# Editing a nanobody against a Minhovirus transcriptional regulator

The starting design is a 118-residue nanobody that lies against a largely helical face of a transcriptional regulator from Minhovirus. All structures and outcomes here come from a structural model, so they are plausible predictions that no experiment has checked.

Target sequence: MNKERAELLRRFWTAMDVLIEEQKTTISKVVGNNISLAKQKELNPTLDRMRLFAERLNLNFTEYLTKITNEMEKINDSKR

Starting nanobody: EVQLQESGGGLVQAGGSLRLSCAASGSISSFKYTGWYRQAPGKQREVVAVIISSGFTFYVDSVKGRFTISRDNAKNTVYLQMNSLKPEDTAVYYCNVVRNTPSSEEEWGKGTLVTVSS

Folding the sequences together gives this model.
Amino acid sequence: MNKERAELLRRFWTAMDVLIEEQKTTISKVVGNNISLAKQKELNPTLDRMRLFAERLNLNFTEYLTKITNEMEKINDSKR
Amino acid sequence: EVQLQESGGGLVQAGGSLRLSCAASGSISSFKYTGWYRQAPGKQREVVAVIISSGFTFYVDSVKGRFTISRDNAKNTVYLQMNSLKPEDTAVYYCNVVRNTPSSEEEWGKGTLVTVSS
């Protein structure tokens, strides 16, 4: 995994942590399997799995993708 | 209002490749994300690939490693490069965008047929 993809994946999981906190749940309840990789910000999920994350965050898939995208944009802006 | 037009579909033998294009009437840099979906005969429409505004991409497991979603903001176009095609990939392929607005409105293209023969 190159540095650019690794950084984007770290931003994705940082955004996930925000959504998990907003829903007052835990990373273990949302992610389930491979939680160690998720905590290390190294889990690269498929769309099939992301649909499950959305469900467990009480979001439909469009809402989930929208919120993740918004949070990842905030993270990128703060590092400028 | 955004209008989307897919192109690049057709008949191809298994193991072959196709590149789908989705031309948008508005700037694609203003979208939260864009994606490709497909609908096989008698099946529900399913997501295939998504690219979000940061450039990060996601794929369904069945196409990972074979398909690549990309975008060209200057041409207002989203692409799906489909390699190592299988008969199971036969479907009508639709592009979709979600606008970067408070309402997050979805827009869909009319679709392009991909047929993969054995």
């Amino acid at each position: 995994m190159n540095k650019e993809r690794a950084e984007l994946l770290r931003r994705f999981w940082t955004a996930m942590d925000v959504l998990i906190e907003e829903q007052k749940t835990t990373i273990s309840k949302v992610v389930g399997n491979n939680i160690s990789l998720a905590k290390q910000k190294e889990l690269n999920p498929t769309l099939d799995r992301m649909r499950l994350f959305a469900e467990r965050l009480n979001l439909n898939f469009t809402e989930y993708l929208t919120k993740i995208t918004n949070e990842m944009e905030k993270i990128n802006d703060s590092k400028r | 209002e955004v209008q989307l037009q897919e192109s690049g579909g057709g008949l191809v033998q298994a193991g072959g490749s196709l590149r789908l294009s989705c031309a948008a009437s508005g700037s694609i840099s203003s979208f939260k994300y864009t994606g490709w979906y497909r609908q096989a005969p008698g099946k529900q429409r399913e997501v295939v690939a998504v690219i979000i505004s940061s450039g990060f991409t996601f794929y369904v497991d069945s196409v990972k490693g074979r398909f690549t979603i990309s975008r060209d903001n200057a041409k207002n176009t989203v692409y799906l490069q489909m390699n190592s095609l299988k008969p199971e990939d036969t479907a009508v392929y639709y592009c979709n965008v979600v606008r970067n607005t408070p309402s997050s409105e979805e827009e869909w293209g009319k679709g392009t047929l991909v047929t993969v023969s054995s």

Numbering is sequential along each chain, with no antibody scheme applied. Residues belong to the nanobody unless labelled as the target's.

CDR2 supplies much of the contact. F56 rests on target L8 and L9, F58 on target F12, L47 and M50, V50 on target L47 and L65, and I52 on target M72. S53 hydrogen-bonds to target E73, and Y59 pairs its backbone with that of target L47. In CDR1, K32 meets target T66 and Y33 meets target L65. Framework V47 and V60 touch target L47 and D48 respectively, while E106 in CDR3 hydrogen-bonds to target T62. Each trial edits the best design so far, called the parent, and is compared with it.

1. S53T adds a methyl group to the serine that bonds to target E73, and Y59I replaces the tyrosine whose backbone pairs with target L47. Together they are predicted to impair binding. The variant has no reliable pose, so contacts cannot show which edit is responsible.

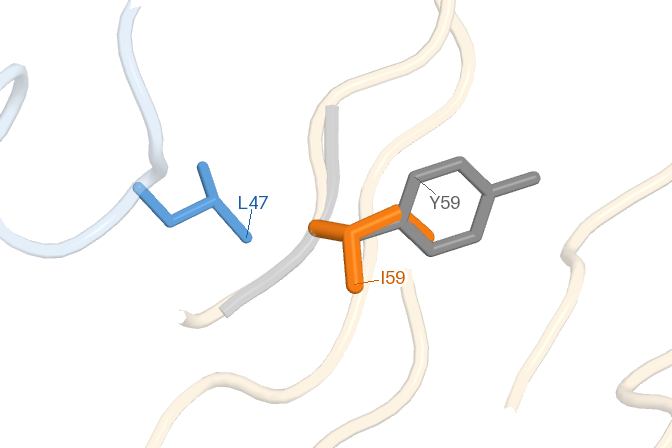
Y59I beside target L47, with the old side chain gray, the new one orange and target residues blue. The close-ups each come from a single predicted structure, whose polar contacts are dashed; the discussion ignores those that don't recur across predictions.

2. K32S shortens the lysine on target T66, Y33R puts a charge where a ring meets target L65, and F58Y adds a hydroxyl to the ring on target F12, L47 and M50. The modelled interface deteriorates sharply. The nanobody can no longer be placed with confidence, perhaps because polar groups now face hydrophobic surfaces.

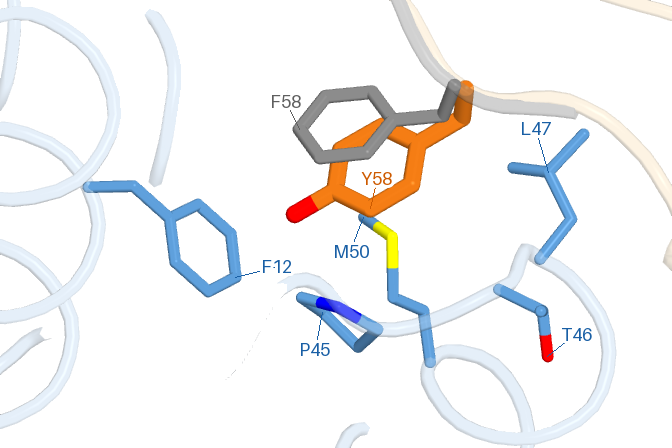
F58Y laid onto the parent's pose, with target F12, P45, T46, L47 and M50.

3. V50D changes the valine on target L47 and L65, S54Q lengthens a serine that only grazes target L8, R11 and M72, and F56L removes the ring on target L8 and L9. This set is expected to hurt badly. No dependable pose emerges. A buried acid and a smaller hydrophobic side chain could both contribute.

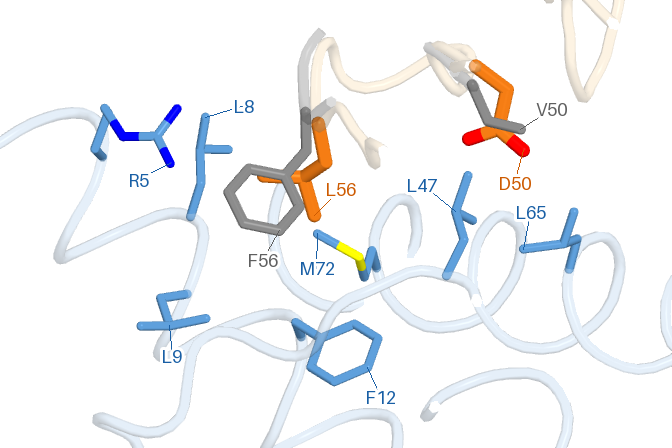
F56L and V50D laid onto the parent's pose, near target L8, L9, L47 and L65.

4. Y59I comes alone, at the backbone pairing with target L47. It is predicted to impair binding. I59 keeps the backbone hydrogen bond, so the contacts do not explain the loss. The tyrosine side chain may help hold this stretch of the nanobody in shape.

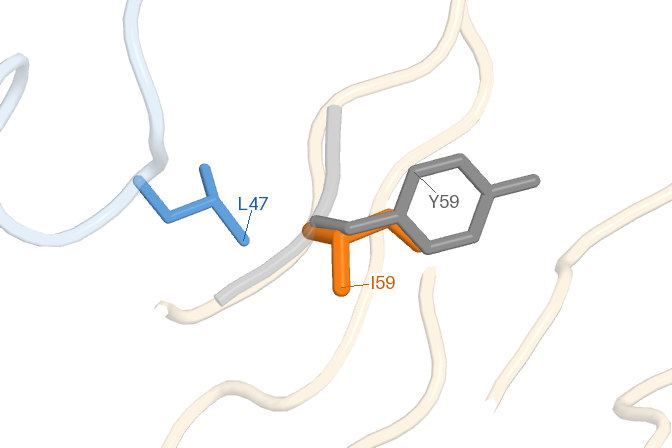
Y59I next to target L47.

5. V50D, by itself, puts an acid in place of the valine touching target L47 and L65. The modelled interface deteriorates severely, and the pose becomes uncertain. A carboxylate between leucines would probably lose its surrounding water without gaining a partner. This edit could be enough to explain trial 3.

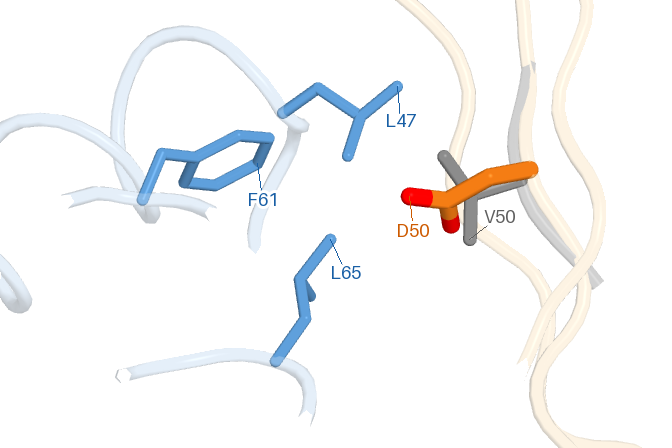
V50D laid onto the parent's pose, with target L47, F61 and L65.

6. K32L removes the charge beside target T66, while S54T enlarges the serine at the fringe of target L8, R11 and M72. Predicted binding is essentially unchanged, and the parent stays. L32 lies against target T66 and T69, and T54 reaches target M72, but V50 loses target L65. The gains and losses may cancel.

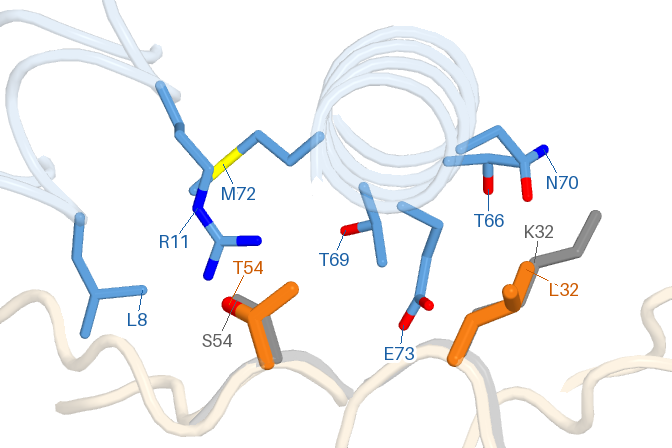
K32L and S54T, with target residues including T66, T69 and M72.

7. Y33T shrinks the residue on target L65, and F58Y adds a hydroxyl among target F12, L47 and M50. The pair is expected to hurt greatly. With no trustworthy pose to inspect, reduced cover of target L65 and added polarity at position 58 are only possible causes.

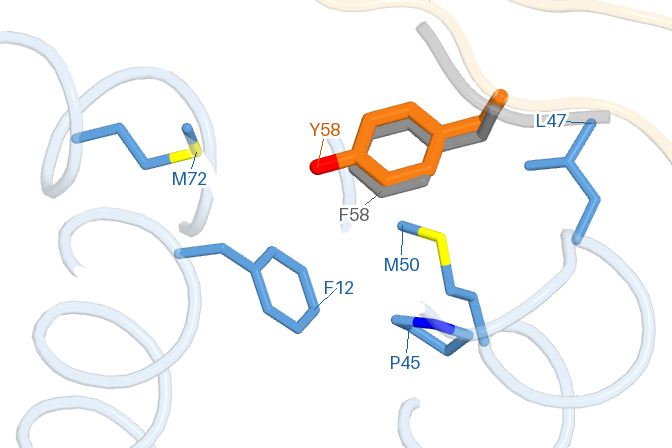
F58Y with target F12, P45, L47, M50 and M72.

8. Y59N places a small amide on the backbone that bonds to target L47. The edit is predicted to impair binding, and it leaves the nanobody's placement in doubt. Neither a branched hydrophobic residue nor a small polar one matches tyrosine, which suggests that its ring matters.

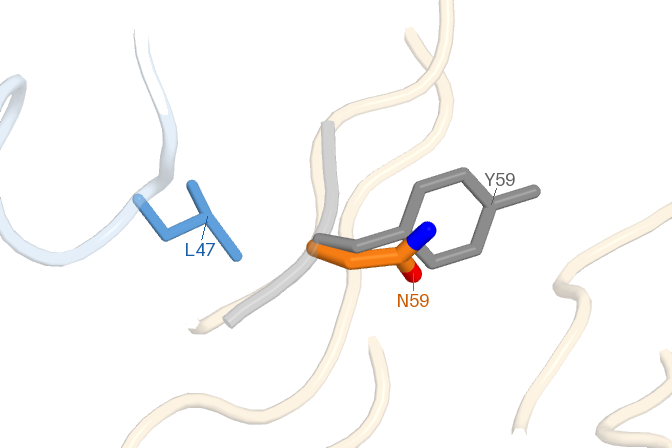
Y59N beside target L47.

9. F58K exchanges the ring on target F12, L47 and M50 for a flexible, charged chain. The modelled interface deteriorates drastically, with no clear pose remaining. Lysine probably cannot reproduce the ring's broad contact, and these nonpolar side chains offer nothing to balance its charge.

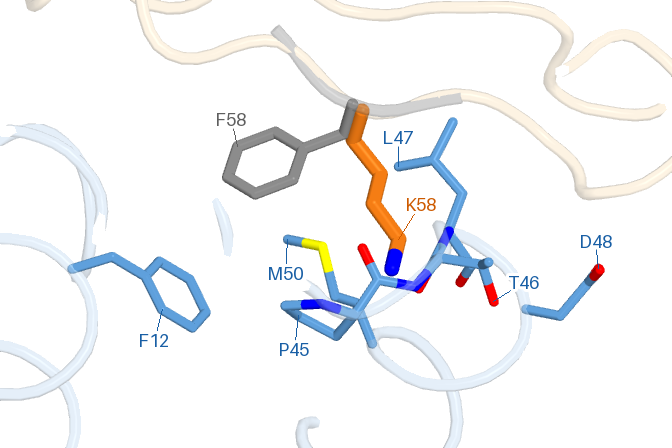
F58K laid onto the parent's pose, near target F12, L47 and M50.

10. S53L removes the hydroxyl that bonds to target E73, and Y59R puts a charge at the backbone pairing with target L47. These edits are expected to hurt considerably. The new contacts cannot be read reliably, but leucine cannot make the serine's side-chain hydrogen bond, and that may compound the loss of tyrosine.

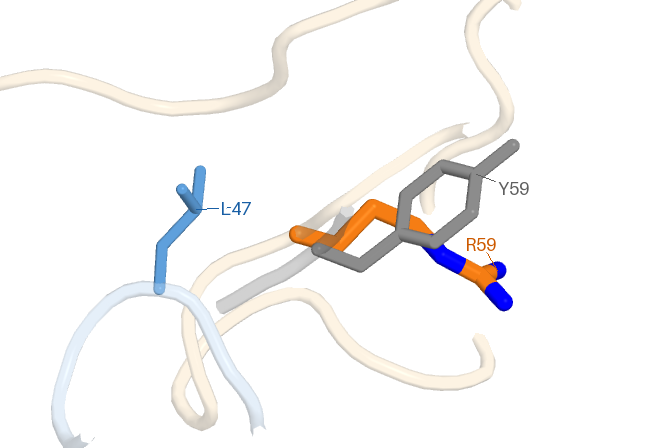
Y59R beside target L47.

11. K32N alters the contact with target T66, S54Q extends the serine near target L8, R11 and M72, and F56R replaces the ring on target L8 and L9. The combination is predicted to impair binding strongly. The model settles on no convincing arrangement. Arginine seems poorly suited to the leucine patch, although its effect is not isolated.

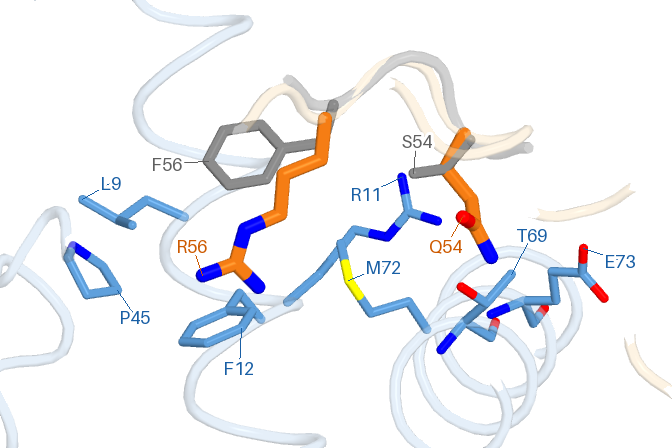
F56R and S54Q laid onto the parent's pose, near target L9, R11, F12 and M72.

12. K32L alone replaces the lysine resting on target T66. The modelled interface improves, and this variant becomes the parent. L32 lies against target T69 and N70, although V50 again loses target L65. Leucine may cover this helix surface without the cost of partly burying a charge. By comparison, S54T appears to cancel that benefit in trial 6.

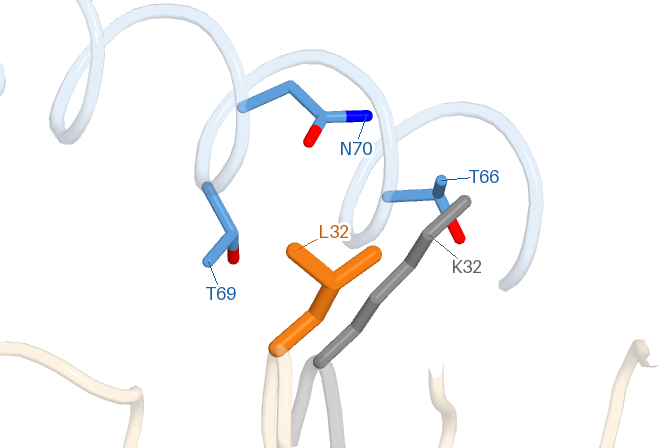
K32L with target T66, T69 and N70.

13. F58Y, now on its own, modifies the ring on target F12, L47 and M50. It is expected to hurt. Y58 keeps target L47 and M50 but loses target F12. Elsewhere, I52 gains target T69 and D61 gains target T46, without making up the difference. The hydrophobic site probably accommodates even a hydroxyl poorly.

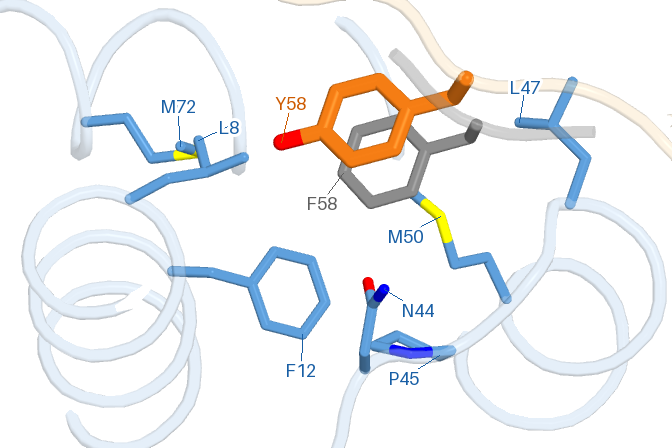
F58Y among target residues including F12, L47 and M50.

14. Y33I replaces the ring that now touches target L65 and T66, and S54V replaces the serine that skims target L8, R11, M72 and E73. The pair is predicted to improve binding greatly, and both edits join K32L in the parent. I33 keeps the tyrosine's partners, V54 settles against target L8, M72 and E73, and I52 gains target T69. Valine has a methyl where threonine has a hydroxyl, so it may suit this partly hydrophobic gap better than T54 does in trial 6. The credit nevertheless belongs to the pair.

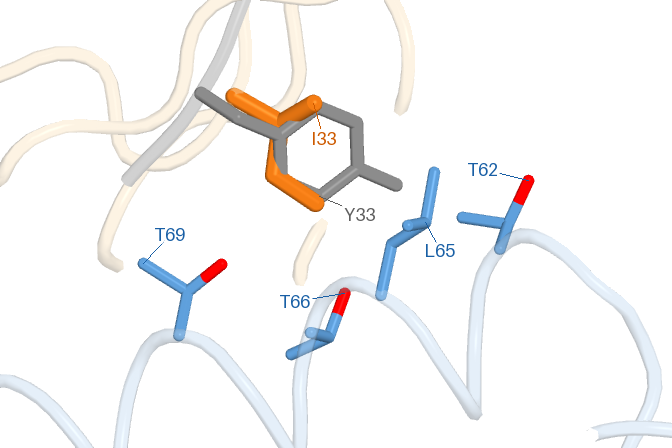
Y33I with target T62, L65, T66 and T69.

15. I52L, N100K and S104N change residues that touch the target only lightly: I52 at target T69 and M72, N100 at target N70 and E73, and S104 at target T66. The set is expected to help, and all three edits pass into the parent. K100 forms a salt bridge with target E73 and N104 rests on target T66, while L52 only brushes its neighbours. F56 also gains target F12, and F58 gains target P45. The charge pair is a plausible contributor, but no edit is tested separately.

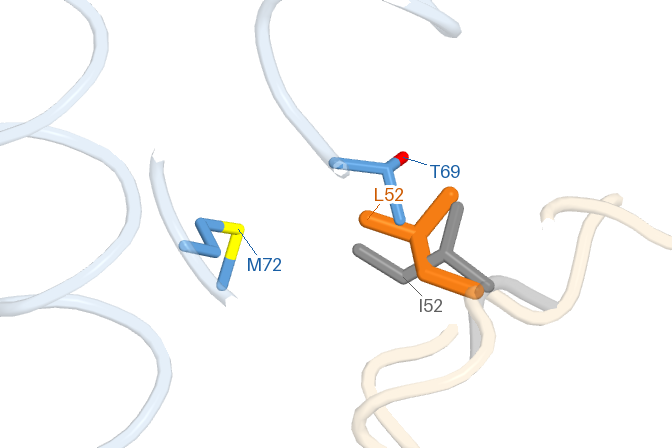
I52L with target T69 and M72.

16. E106Q neutralizes the glutamate that hydrogen-bonds to target T62. The modelled interface is about as good as before, so the parent is retained. Q106 touches target T62 without the bond, V60 gains target L47, and I33 loses target T66. The charge at position 106 seems to matter little.

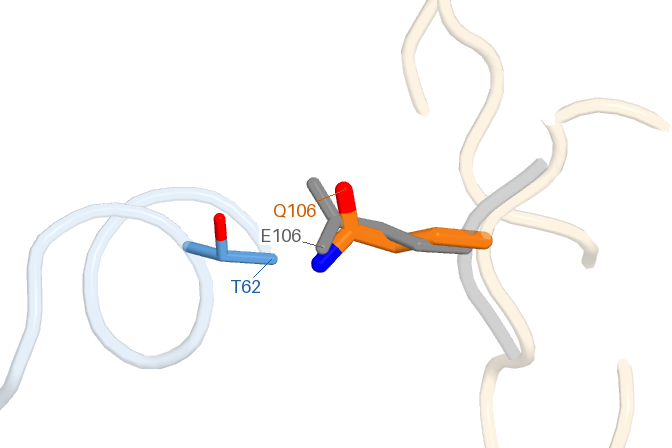
E106Q beside target T62.

17. L52K adds a charge at the light contact with target T69 and M72. T57D changes a threonine whose backbone and side chain both bond to target R5, and Y59H changes the ring at the backbone pairing with target L47. Together they are predicted to impair binding severely. Yet K52 hydrogen-bonds to target T69, D57 forms a salt bridge with target R5, and both backbone bonds survive. V54, however, loses target M72 and E73. Burying charges, disturbing that packing and losing tyrosine may cost more than the new bonds return.

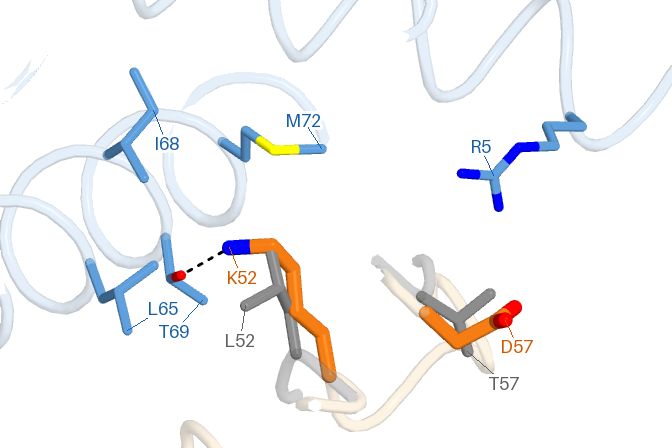
L52K and T57D with target R5, L65, I68, T69 and M72.

18. L52K changes the leucine near target T69 and M72, V54I enlarges the valine on target L8, M72 and E73, and Y59M replaces the tyrosine paired with target L47. The modelled interface deteriorates markedly, and the pose is unresolved. As in trial 17, lysine at 52 accompanies the loss of Y59, so the effect of V54I cannot be judged.

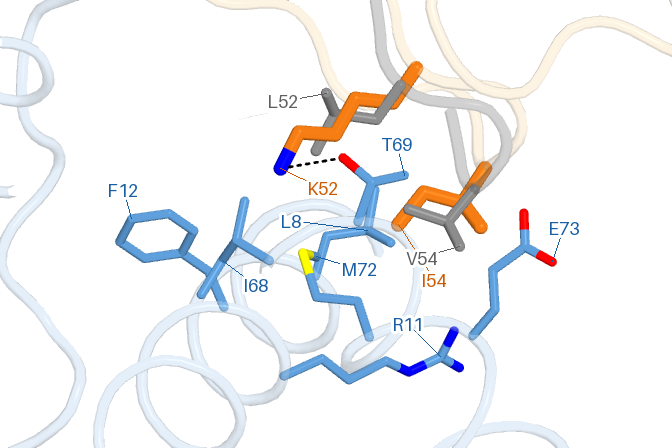
V54I and L52K near target L8, T69, M72 and E73.

19. L52A trims the leucine near target T69 and M72, while V98F enlarges a valine just within reach of target T62 and T66. The edits are expected to hurt substantially. A52 meets target T69 and F98 meets target T62, but E106 loses its bond to target T62, I33 loses target T66, and F58 loses target P45. Removing bulk in one place and adding it in another may shift how the nanobody sits.

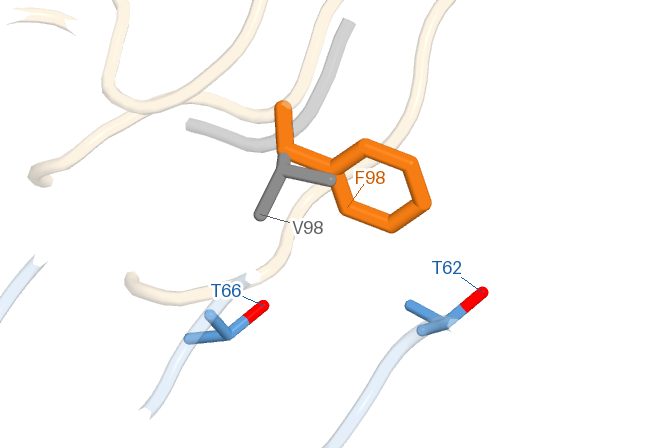
V98F with target T62 and T66.

The best design is the one from trial 15, carrying K32L, Y33I, I52L, S54V, N100K and S104N. Its interface is modelled with confidence, and it is predicted to bind far better than the starting design.

Final nanobody: EVQLQESGGGLVQAGGSLRLSCAASGSISSFLITGWYRQAPGKQREVVAVILSVGFTFYVDSVKGRFTISRDNAKNTVYLQMNSLKPEDTAVYYCNVVRKTPSNEEEWGKGTLVTVSS

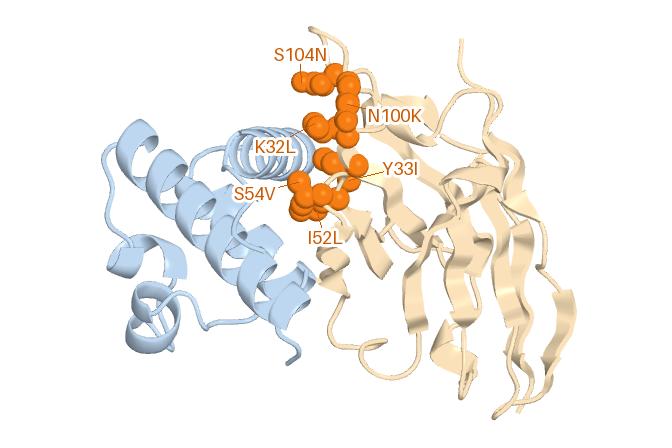
The final complex, with the target pale blue, the nanobody pale orange and side chains that differ from the start as orange spheres.

The predictions favor a hydrophobic centre built on CDR2. The clearest preferences are phenylalanine at 58, against target F12, P45, L47 and M50, and a nonpolar residue such as valine at 50, against target L47. Tyrosine is preferred at 59, even though its hydrogen bond uses the backbone. F56 covers target R5, L8, L9, F12 and M72 and looks worth keeping, though it is only ever changed alongside other edits.

Around this centre, the predictions favor aliphatic side chains on the target helices: leucine at 32 and, as a pair, isoleucine at 33 and valine at 54. Polar contacts complete the interface, with S53 and K100 at target E73, T57 at target R5, N104 at target T66, and glutamate or glutamine at 106 beside target T62. The predictions argue against charge at 50 or 58, a hydroxyl on F58, and replacement of Y59. On the weaker evidence of combined edits, they also discourage charge at 52 or 56, changes to S53, and a bulky residue at 98 paired with a small one at 52.